# Side-chain swaps in a minibinder against D-ribose pyranase

The target was bacterial D-ribose pyranase.

Target sequence: MRIHHLTLNCIIATLLAVCVSCQQQASSDNSPQNWRDRLRQELPALGHRNWIVVADSAYPKQSAPGIETVVTGAQQLDVLKEVLEAIDSASHIRAVVMLDQELDNVDEADAPGISEYRQTLQKLLSNNTTKVMLHEEIISELDEGSKLFNVLLLKTNMTIPYTSVFLQLDCGYWDAESEARLRDALK

Starting binder: MDLLRMAMEIRRRRGRNIKHFILFRDGVEREFIFKYEDGRLREVIVRREDREGNRSEERFDINQ

In silico complex, binder last:
């Protein structure tokens, strides 16, 4: 009886500890921390032809199976800064930063805070290749790429349109000149 | 428009330390490469590719 009772109490205590641990693990994966962990987990697998998008809050959730949308609950420039730092620390990738041409034409009177956003964005991107094109043209490239290649979309709390930042990933240890020489050698 | 004036305007708006900027507009891609020596801008290379794949390159030596 005592051995049986003690064994049962150990089993119950073990099950309760496991349940509490599972609940604590699930609670620690809430939205703000979840997107950082997701980025950290994904980044080693991302490479040439993949995308990371830091998107304003109205950016659509796309149905393409290669696009994973994570709601961050965080501010646009804070998320962008952390993403850029993560890419800079990774030797296997670099980013071409695509920006909407429309962004340069959003008026402060229509969207208070946009001038400061552009100034801070410029500082954050000072060491990156930047490509500017119309929003619909960026979406077309991303839609085409997402047919076969994964996109990590980090949706932020930003409420100004055309503020999304599209990071097209490229190989961090191979450049266009090396690729061209290789292609010439294959002729 | 003067390609060098366009490059200098890009540099003013995007940061004076910018190294590489790409503008895609109306099916034409323009690539601006800013080369520095001892922290001073020395050369700007502008590459162009149109929808038909025609490519050109202009180089501007900068006396800064």
């Amino acid at each position: 009886m005592r051995i049986h009772h003690l064994t049962l109490n150990c089993i119950i205590a073990t099950l309760l500890a496991v349940c509490v641990s599972c609940q604590q693990q699930a609670s620690s994966d809430n939205s703000p921390q979840n997107w950082r962990d997701r980025l950290r987990q994904e980044l080693p697998a991302l490479g040439h032809r993949n995308w990371i998008v830091v998107a304003d809050s109205a950016y659509p959730k796309q149905s393409a199976p290669g696009i994973e949308t994570v709601v961050t609950g965080a501010q646009q420039l804070d998320v962008l800064k952390e993403v850029l730092e993560a890419i800079d620390s990774a030797s296997h990738i670099r980013a071409v930063v695509m920006l909407d041409q429309e962004l340069d034409n959003v008026d402060e009177a229509d969207a208070p805070g946009i001038s400061e956003y552009r100034q801070t964005l410029q500082k954050l991107l000072s060491n990156n290749t930047t490509k500017v094109m119309l929003h619909e043209e960026i979406i077309s490239e991303l839609d085409e790429g997402s047919k076969l290649f994964n996109v990590l979309l980090l949706k932020t709390n930003m409420t100004i349109p055309y503020t999304s930042v599209f990071l097209q990933l490229d190989c961090g240890y191979w450049d266009a000149e090396s690729e061209a020489r290789l292609r010439d050698a294959l002729k | 428009m003067d390609l060098l004036r366009m490059a200098m305007e890009i540099r003013r708006r995007r940061g004076r330390n910018i190294k590489h900027f790409i503008l895609f507009r109306d099916g034409v891609e323009r690539e601006f490469i800013f080369k520095y020596e001892d922290g001073r801008l020395r050369e700007v290379i502008v590459r162009r590719e149109d929808r038909e794949g025609n490519r050109s390159e202009e180089r501007f030596d900068i006396n800064q």

Every structure and binding verdict here was computed, not measured.

1. The first mutant swapped the binder's Arg14 to His, Phe24 to Arg and Ser56 to Thr, and was predicted to bind far worse than the start. Arg14, on the binder's helix, had formed a salt bridge with target Asp104, while Phe24, on its first strand, had rested against target Met133 and Glu137. Ser56 had made no stable contact. The mutant could not be placed reliably, so its own contacts were unknown.

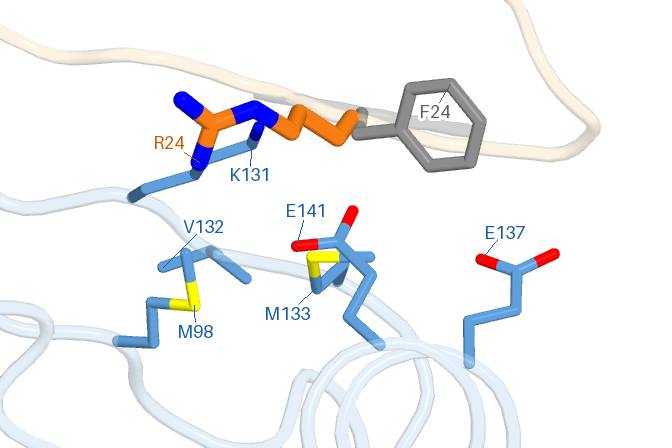
Phe24 to Arg overlaid on the earlier pose, with the old side chain gray, the new one orange, and target residues including Met133 and Glu137 blue. Throughout, dashed lines are the polar contacts of just the one model drawn; the text counts only contacts that most of the models share.

2. Swapping Phe24 to Ile and Glu29 to His was expected to reduce affinity. Glu29, on the second strand, had paired with target Lys131. No clear binding mode emerged, but losing that charge and the aromatic ring may both have mattered.

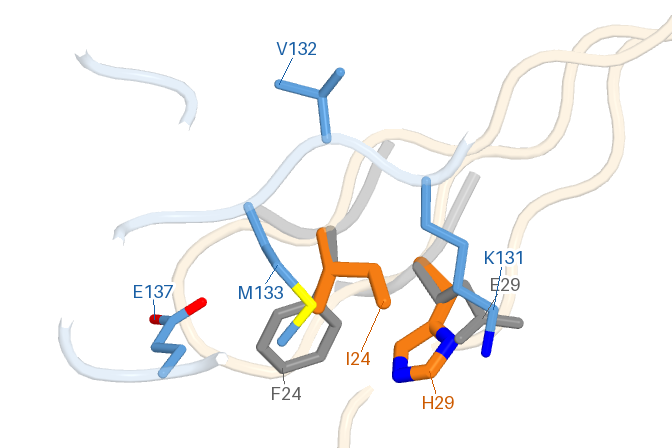
Phe24 to Ile and Glu29 to His beside target Lys131 and Met133.

3. With Asn17 to Ser and Ile22 to Pro, the binder came out far behind in the prediction, its position uncertain. Asn17 had only grazed the target, but Ile22 had made backbone hydrogen bonds with target Thr130 and Val132. Proline lacks an amide hydrogen and probably disrupted this strand pairing.

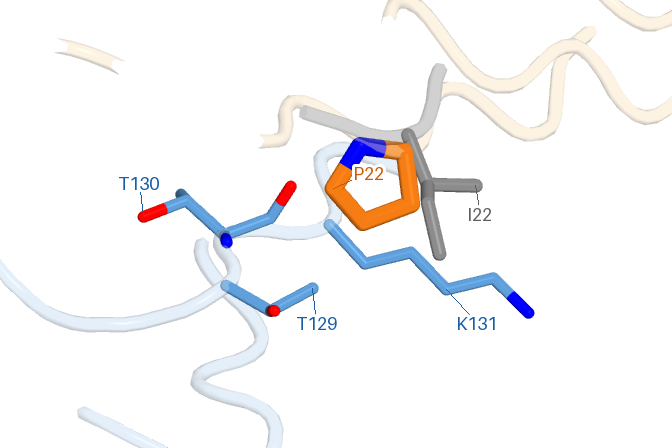
Ile22 to Pro on the earlier pose, near target Thr129, Thr130 and Lys131.

4. Arg13 to Asn, Phe21 to Gln and Ile22 to Leu were together predicted to diminish binding sharply. Arg13 had been peripheral, whereas Phe21 had covered target Thr130 and Val132, and Ile22 had leaned on target Thr129 and Lys131. Poorer packing along the strand was plausible, though no trustworthy complex showed it.

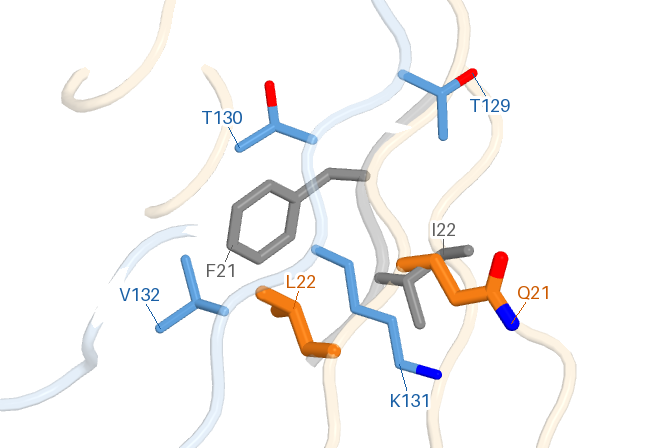
Ile22 to Leu and Phe21 to Gln on the earlier pose, along target Thr129 through Val132.

5. The mutant with Arg14 to Val and Ile22 to Leu was predicted to bind much worse and found no definite placement. Valine could not keep the salt bridge to target Asp104, and leucine generally suits strands less well than isoleucine. Either could have contributed.

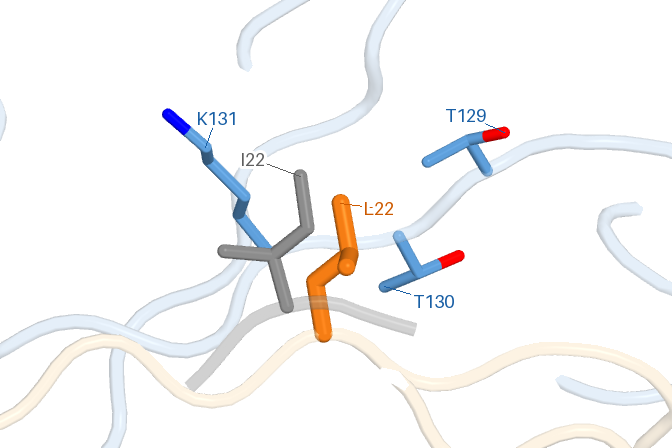
Ile22 to Leu beside target Thr129 and Lys131.

6. Gly15 to Tyr, Phe21 to Leu and Phe24 to Lys came out behind in the prediction. Gly15 had merely brushed target Gln122, but both phenylalanines had lain against the target's strand. The new contacts were unresolved, though lysine may have been unwelcome near target Lys131.

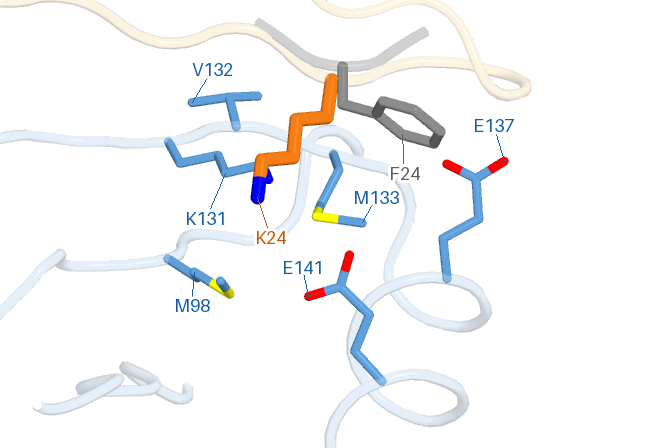
Phe24 to Lys on the earlier pose, near target Lys131, Met133 and Glu137.

7. Changing Ile22 to Gln and Glu29 to Asp was expected to reduce affinity greatly. Both original side chains had touched target Lys131, one by packing and one by charge. The swaps may have weakened both holds, but the model was too uncertain to tell.

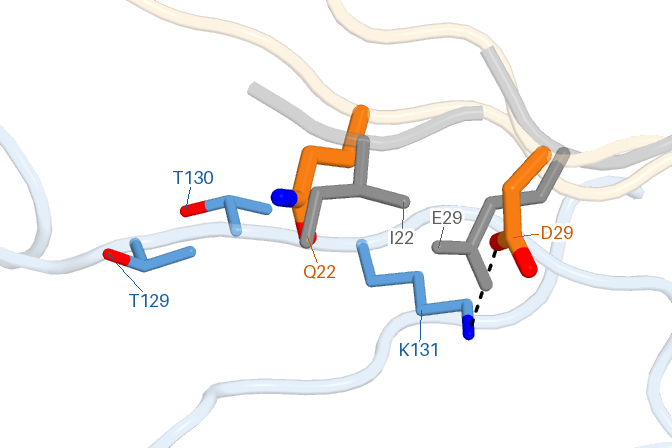
Ile22 to Gln and Glu29 to Asp around target Lys131.

8. His20 to Asn with Phe24 to Leu was predicted to bind worse, leaving the start as the running best. His20 had lain against target Thr129 and hydrogen-bonded to it. No reliable complex emerged, and leucine, like isoleucine, may have covered target Met133 less well than the ring.

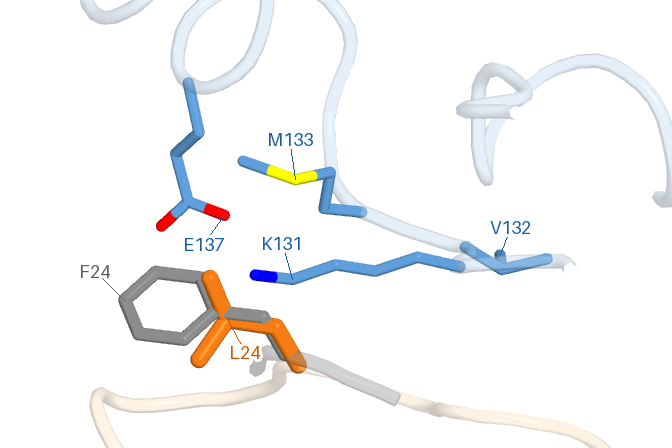
Phe24 to Leu beside target Met133 and Glu137.

9. Arg14 to Tyr with Phe24 to Glu was predicted to bind far better, and this mutant became the running best. Tyr14 replaced the salt bridge to target Asp104 with a hydrogen bond and nestled against target Leu99, Asp104 and Val132. Glu24 kept the backbone bond to target Val132 and took over Glu29's salt bridge to target Lys131, despite lying near the target's negative Glu141. Binder Gly15, Arg25 and Asp26 also gained contacts with target Gln122, Leu134 and Glu137, respectively. Neither swap could be credited alone.

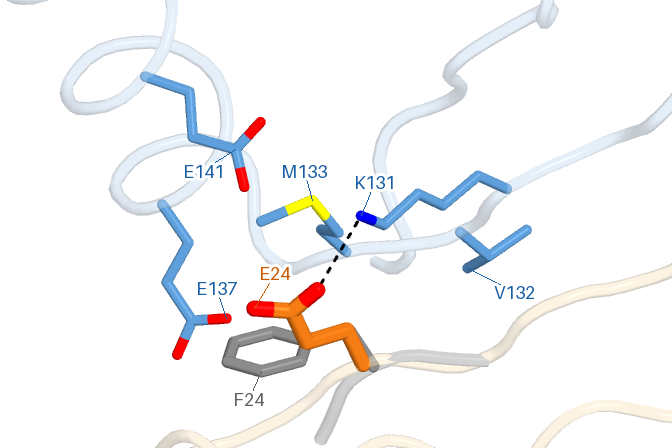
Phe24 to Glu among target Lys131, Met133 and Glu141.

10. Swapping Glu24 to Leu and Asp26 to Asn came out far behind the new running best in the prediction, with no dependable placement. Both acids had sat near target glutamates, so neutralizing them might have eased repulsion. Losing the salt bridge to target Lys131 perhaps outweighed any relief.

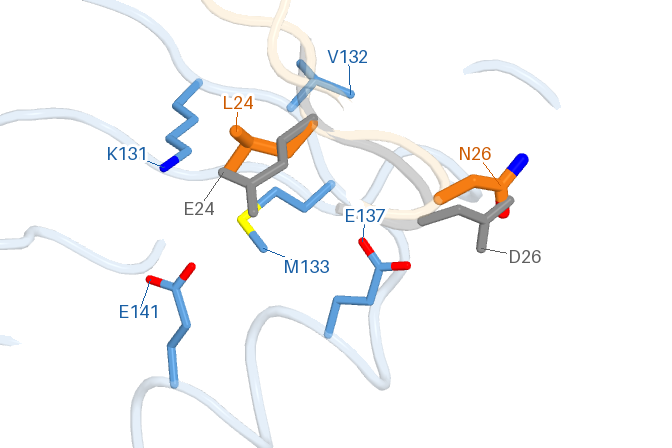
Glu24 to Leu and Asp26 to Asn on the earlier pose, near target Lys131, Glu137 and Glu141.

11. Tyr14 to Glu, Arg25 to Gln and Glu29 to Leu were predicted to diminish binding greatly. The geometry was unresolved, but an acid replacing the ring would probably have repelled target Asp104. Arg25's packing against target Leu134 was also at risk, whereas Glu29 had little contact left to lose.

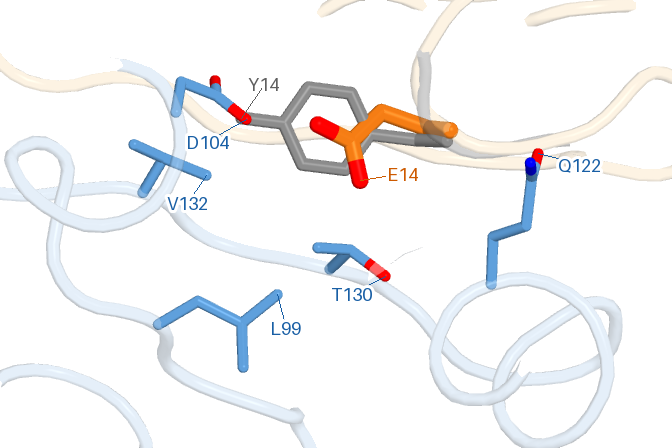
Tyr14 to Glu on the earlier pose, near target Leu99, Asp104 and Val132.

12. Combining Phe21 to Tyr, Glu24 to Asp and Arg25 to Met was expected to reduce affinity severely. All three sat on the pairing strand, and the mutant had no convincing fit. Aspartate kept the charge but may have been too short to reach target Lys131.

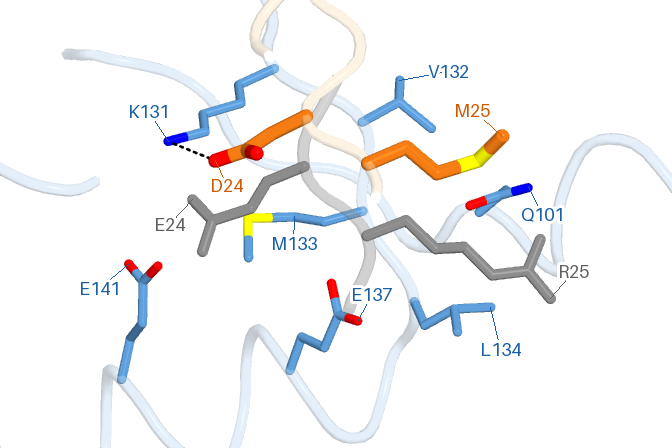
Glu24 to Asp and Arg25 to Met beside target Lys131 and Leu134.

13. The binder carrying Ile18 to Arg and Ile22 to Glu was predicted to bind far worse and could not be positioned with confidence. Ile18 had only skimmed the target, so lost nonpolar packing between Ile22 and target Thr129 and Lys131 seemed the likelier cause.

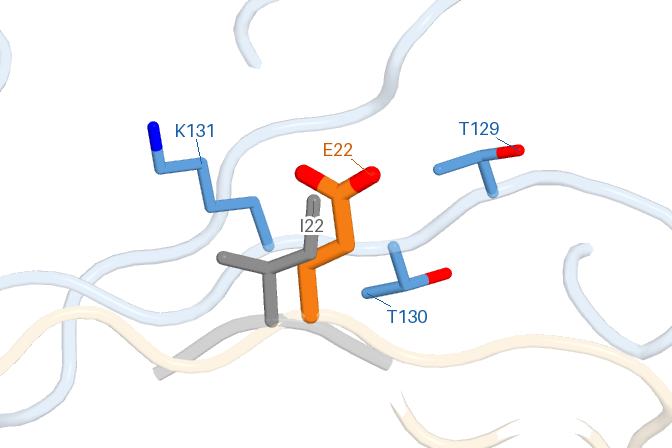
Ile22 to Glu beside target Thr129 and Lys131.

14. Arg13 to Tyr and Glu24 to Phe came out far behind in the prediction. In the running best, Arg13 had formed a salt bridge with target Asp104, whereas Tyr13 only grazed target Gln122. Phe24 returned to its original packing and Glu29 again paired with target Lys131, but the contacts gained by binder Gly15, Arg25 and Asp26 disappeared.

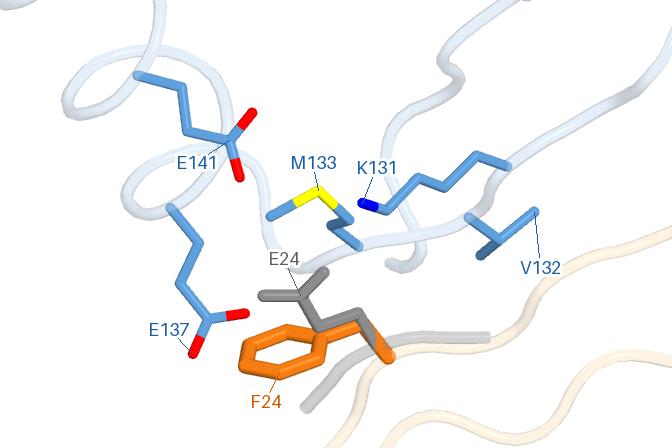
Glu24 to Phe near target Lys131, Met133 and Glu137.

15. Tyr14 to Gln and Leu23 to Phe were expected to reduce affinity sharply. Gln14 hardly reached target Asp104, and binder Arg13 lost its salt bridge there. Phe23 kept contact with target Val132 and added target Gln101, which apparently did not compensate for the helix's lost contacts.

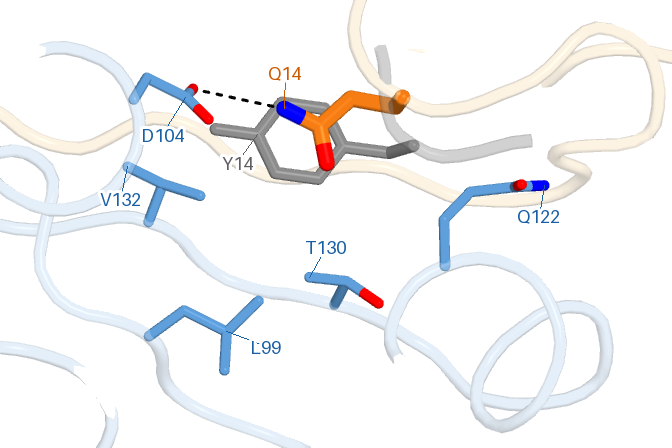
Tyr14 to Gln near target Leu99, Asp104 and Gln122.

16. Ile10 to Lys, Arg11 to Trp and Arg13 to Asn were predicted to boost binding greatly, giving a new running best. Ile10 had made no lasting contact, but Lys10 lay against target Asp104 and took over the salt bridge from position 13. The binder shifted, and Tyr14 left target Leu99 and Val132 for target Arg118 and Gln122 while keeping its hydrogen bond. Binder Ile18 also settled against target Gln122, as Gly15 lost its bond there. Trp11 had no stable target contact to explain any role.

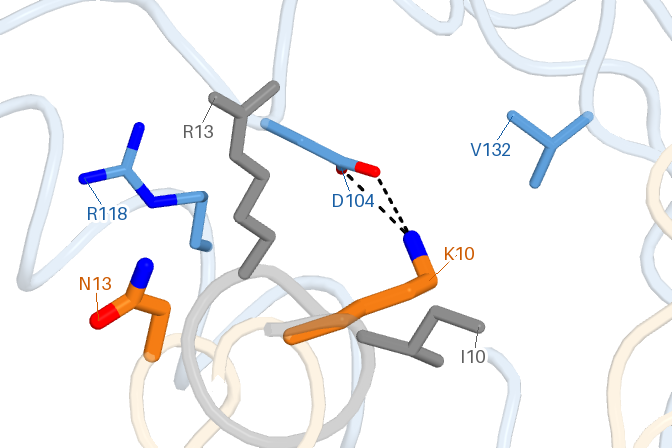
Arg13 to Asn and Ile10 to Lys near target Asp104 and Arg118, with the old binder overlaid on the new pose.

17. With Tyr14 to Asn and Glu24 to Met, the mutant was predicted to bind worse. Asn14 still hydrogen-bonded to target Asp104 but no longer packed against it or target Arg118. Met24 lay against target Lys131 and Met133 without a salt bridge. The ring's bulk, the acid's charge or both seemed to matter.

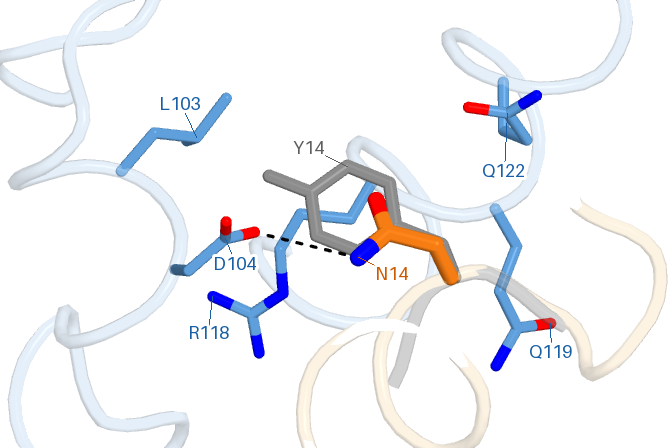
Tyr14 to Asn among target Asp104, Arg118 and Gln122.

18. Ile22 to Thr and Glu29 to Gln came out behind in the prediction. Thr22 preserved the backbone pairing but lost the packing against target Lys131, and Gln29 gave up a faint contact there. This suggested that the side chain at position 22 mattered as well as its backbone.

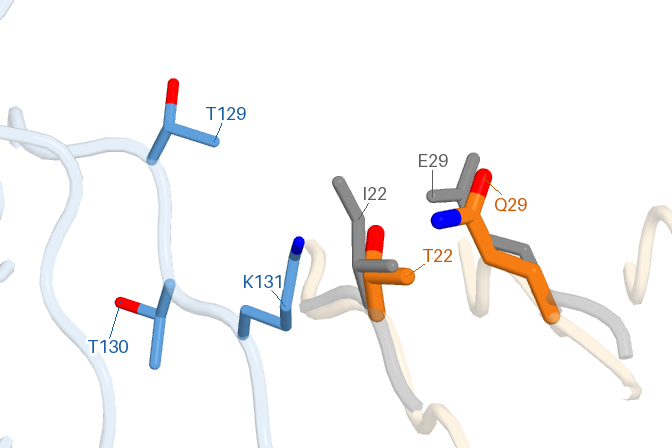
Ile22 to Thr and Glu29 to Gln beside target Thr130 and Lys131.

The best design overall was mutant 16, predicted to bind far better than the start through a confidently modelled interface. It carried Ile10 to Lys, Arg11 to Trp, Arg13 to Asn, Arg14 to Tyr and Phe24 to Glu.

Final binder: MDLLRMAMEKWRNYGRNIKHFILERDGVEREFIFKYEDGRLREVIVRREDREGNRSEERFDINQ

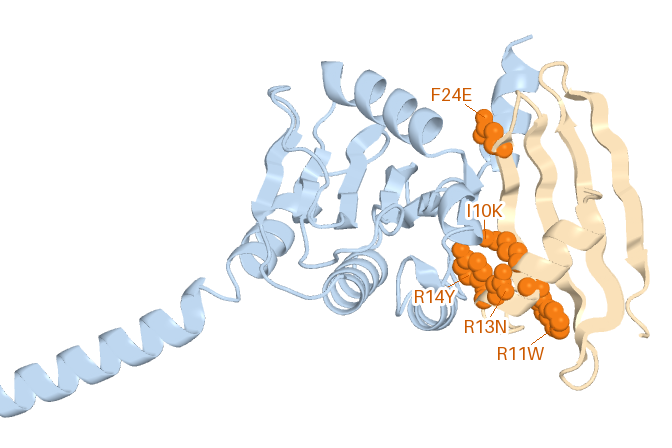
The final complex, with the target pale blue, the binder pale orange and the changed side chains as orange spheres.

The predictions favored a binder strand paired with the backbone of target Thr130 and Val132. Along it, they favored nonpolar, branched Ile22 and long, acidic Glu24 against target Lys131, with Leu23 on target Val132 and Arg25 reaching target Gln101 and Leu134. On the helix, they favored a positive charge near target Asp104, supplied by Lys10, and an aromatic hydrogen-bond donor, Tyr14, which joined the loop's Ile18 against target Gln122.

Because swaps always came in groups, these preferences were inferences. The predictions argued against proline or polar side chains at binder position 22, removing the ring of Tyr14, and shortening or neutralizing Glu24.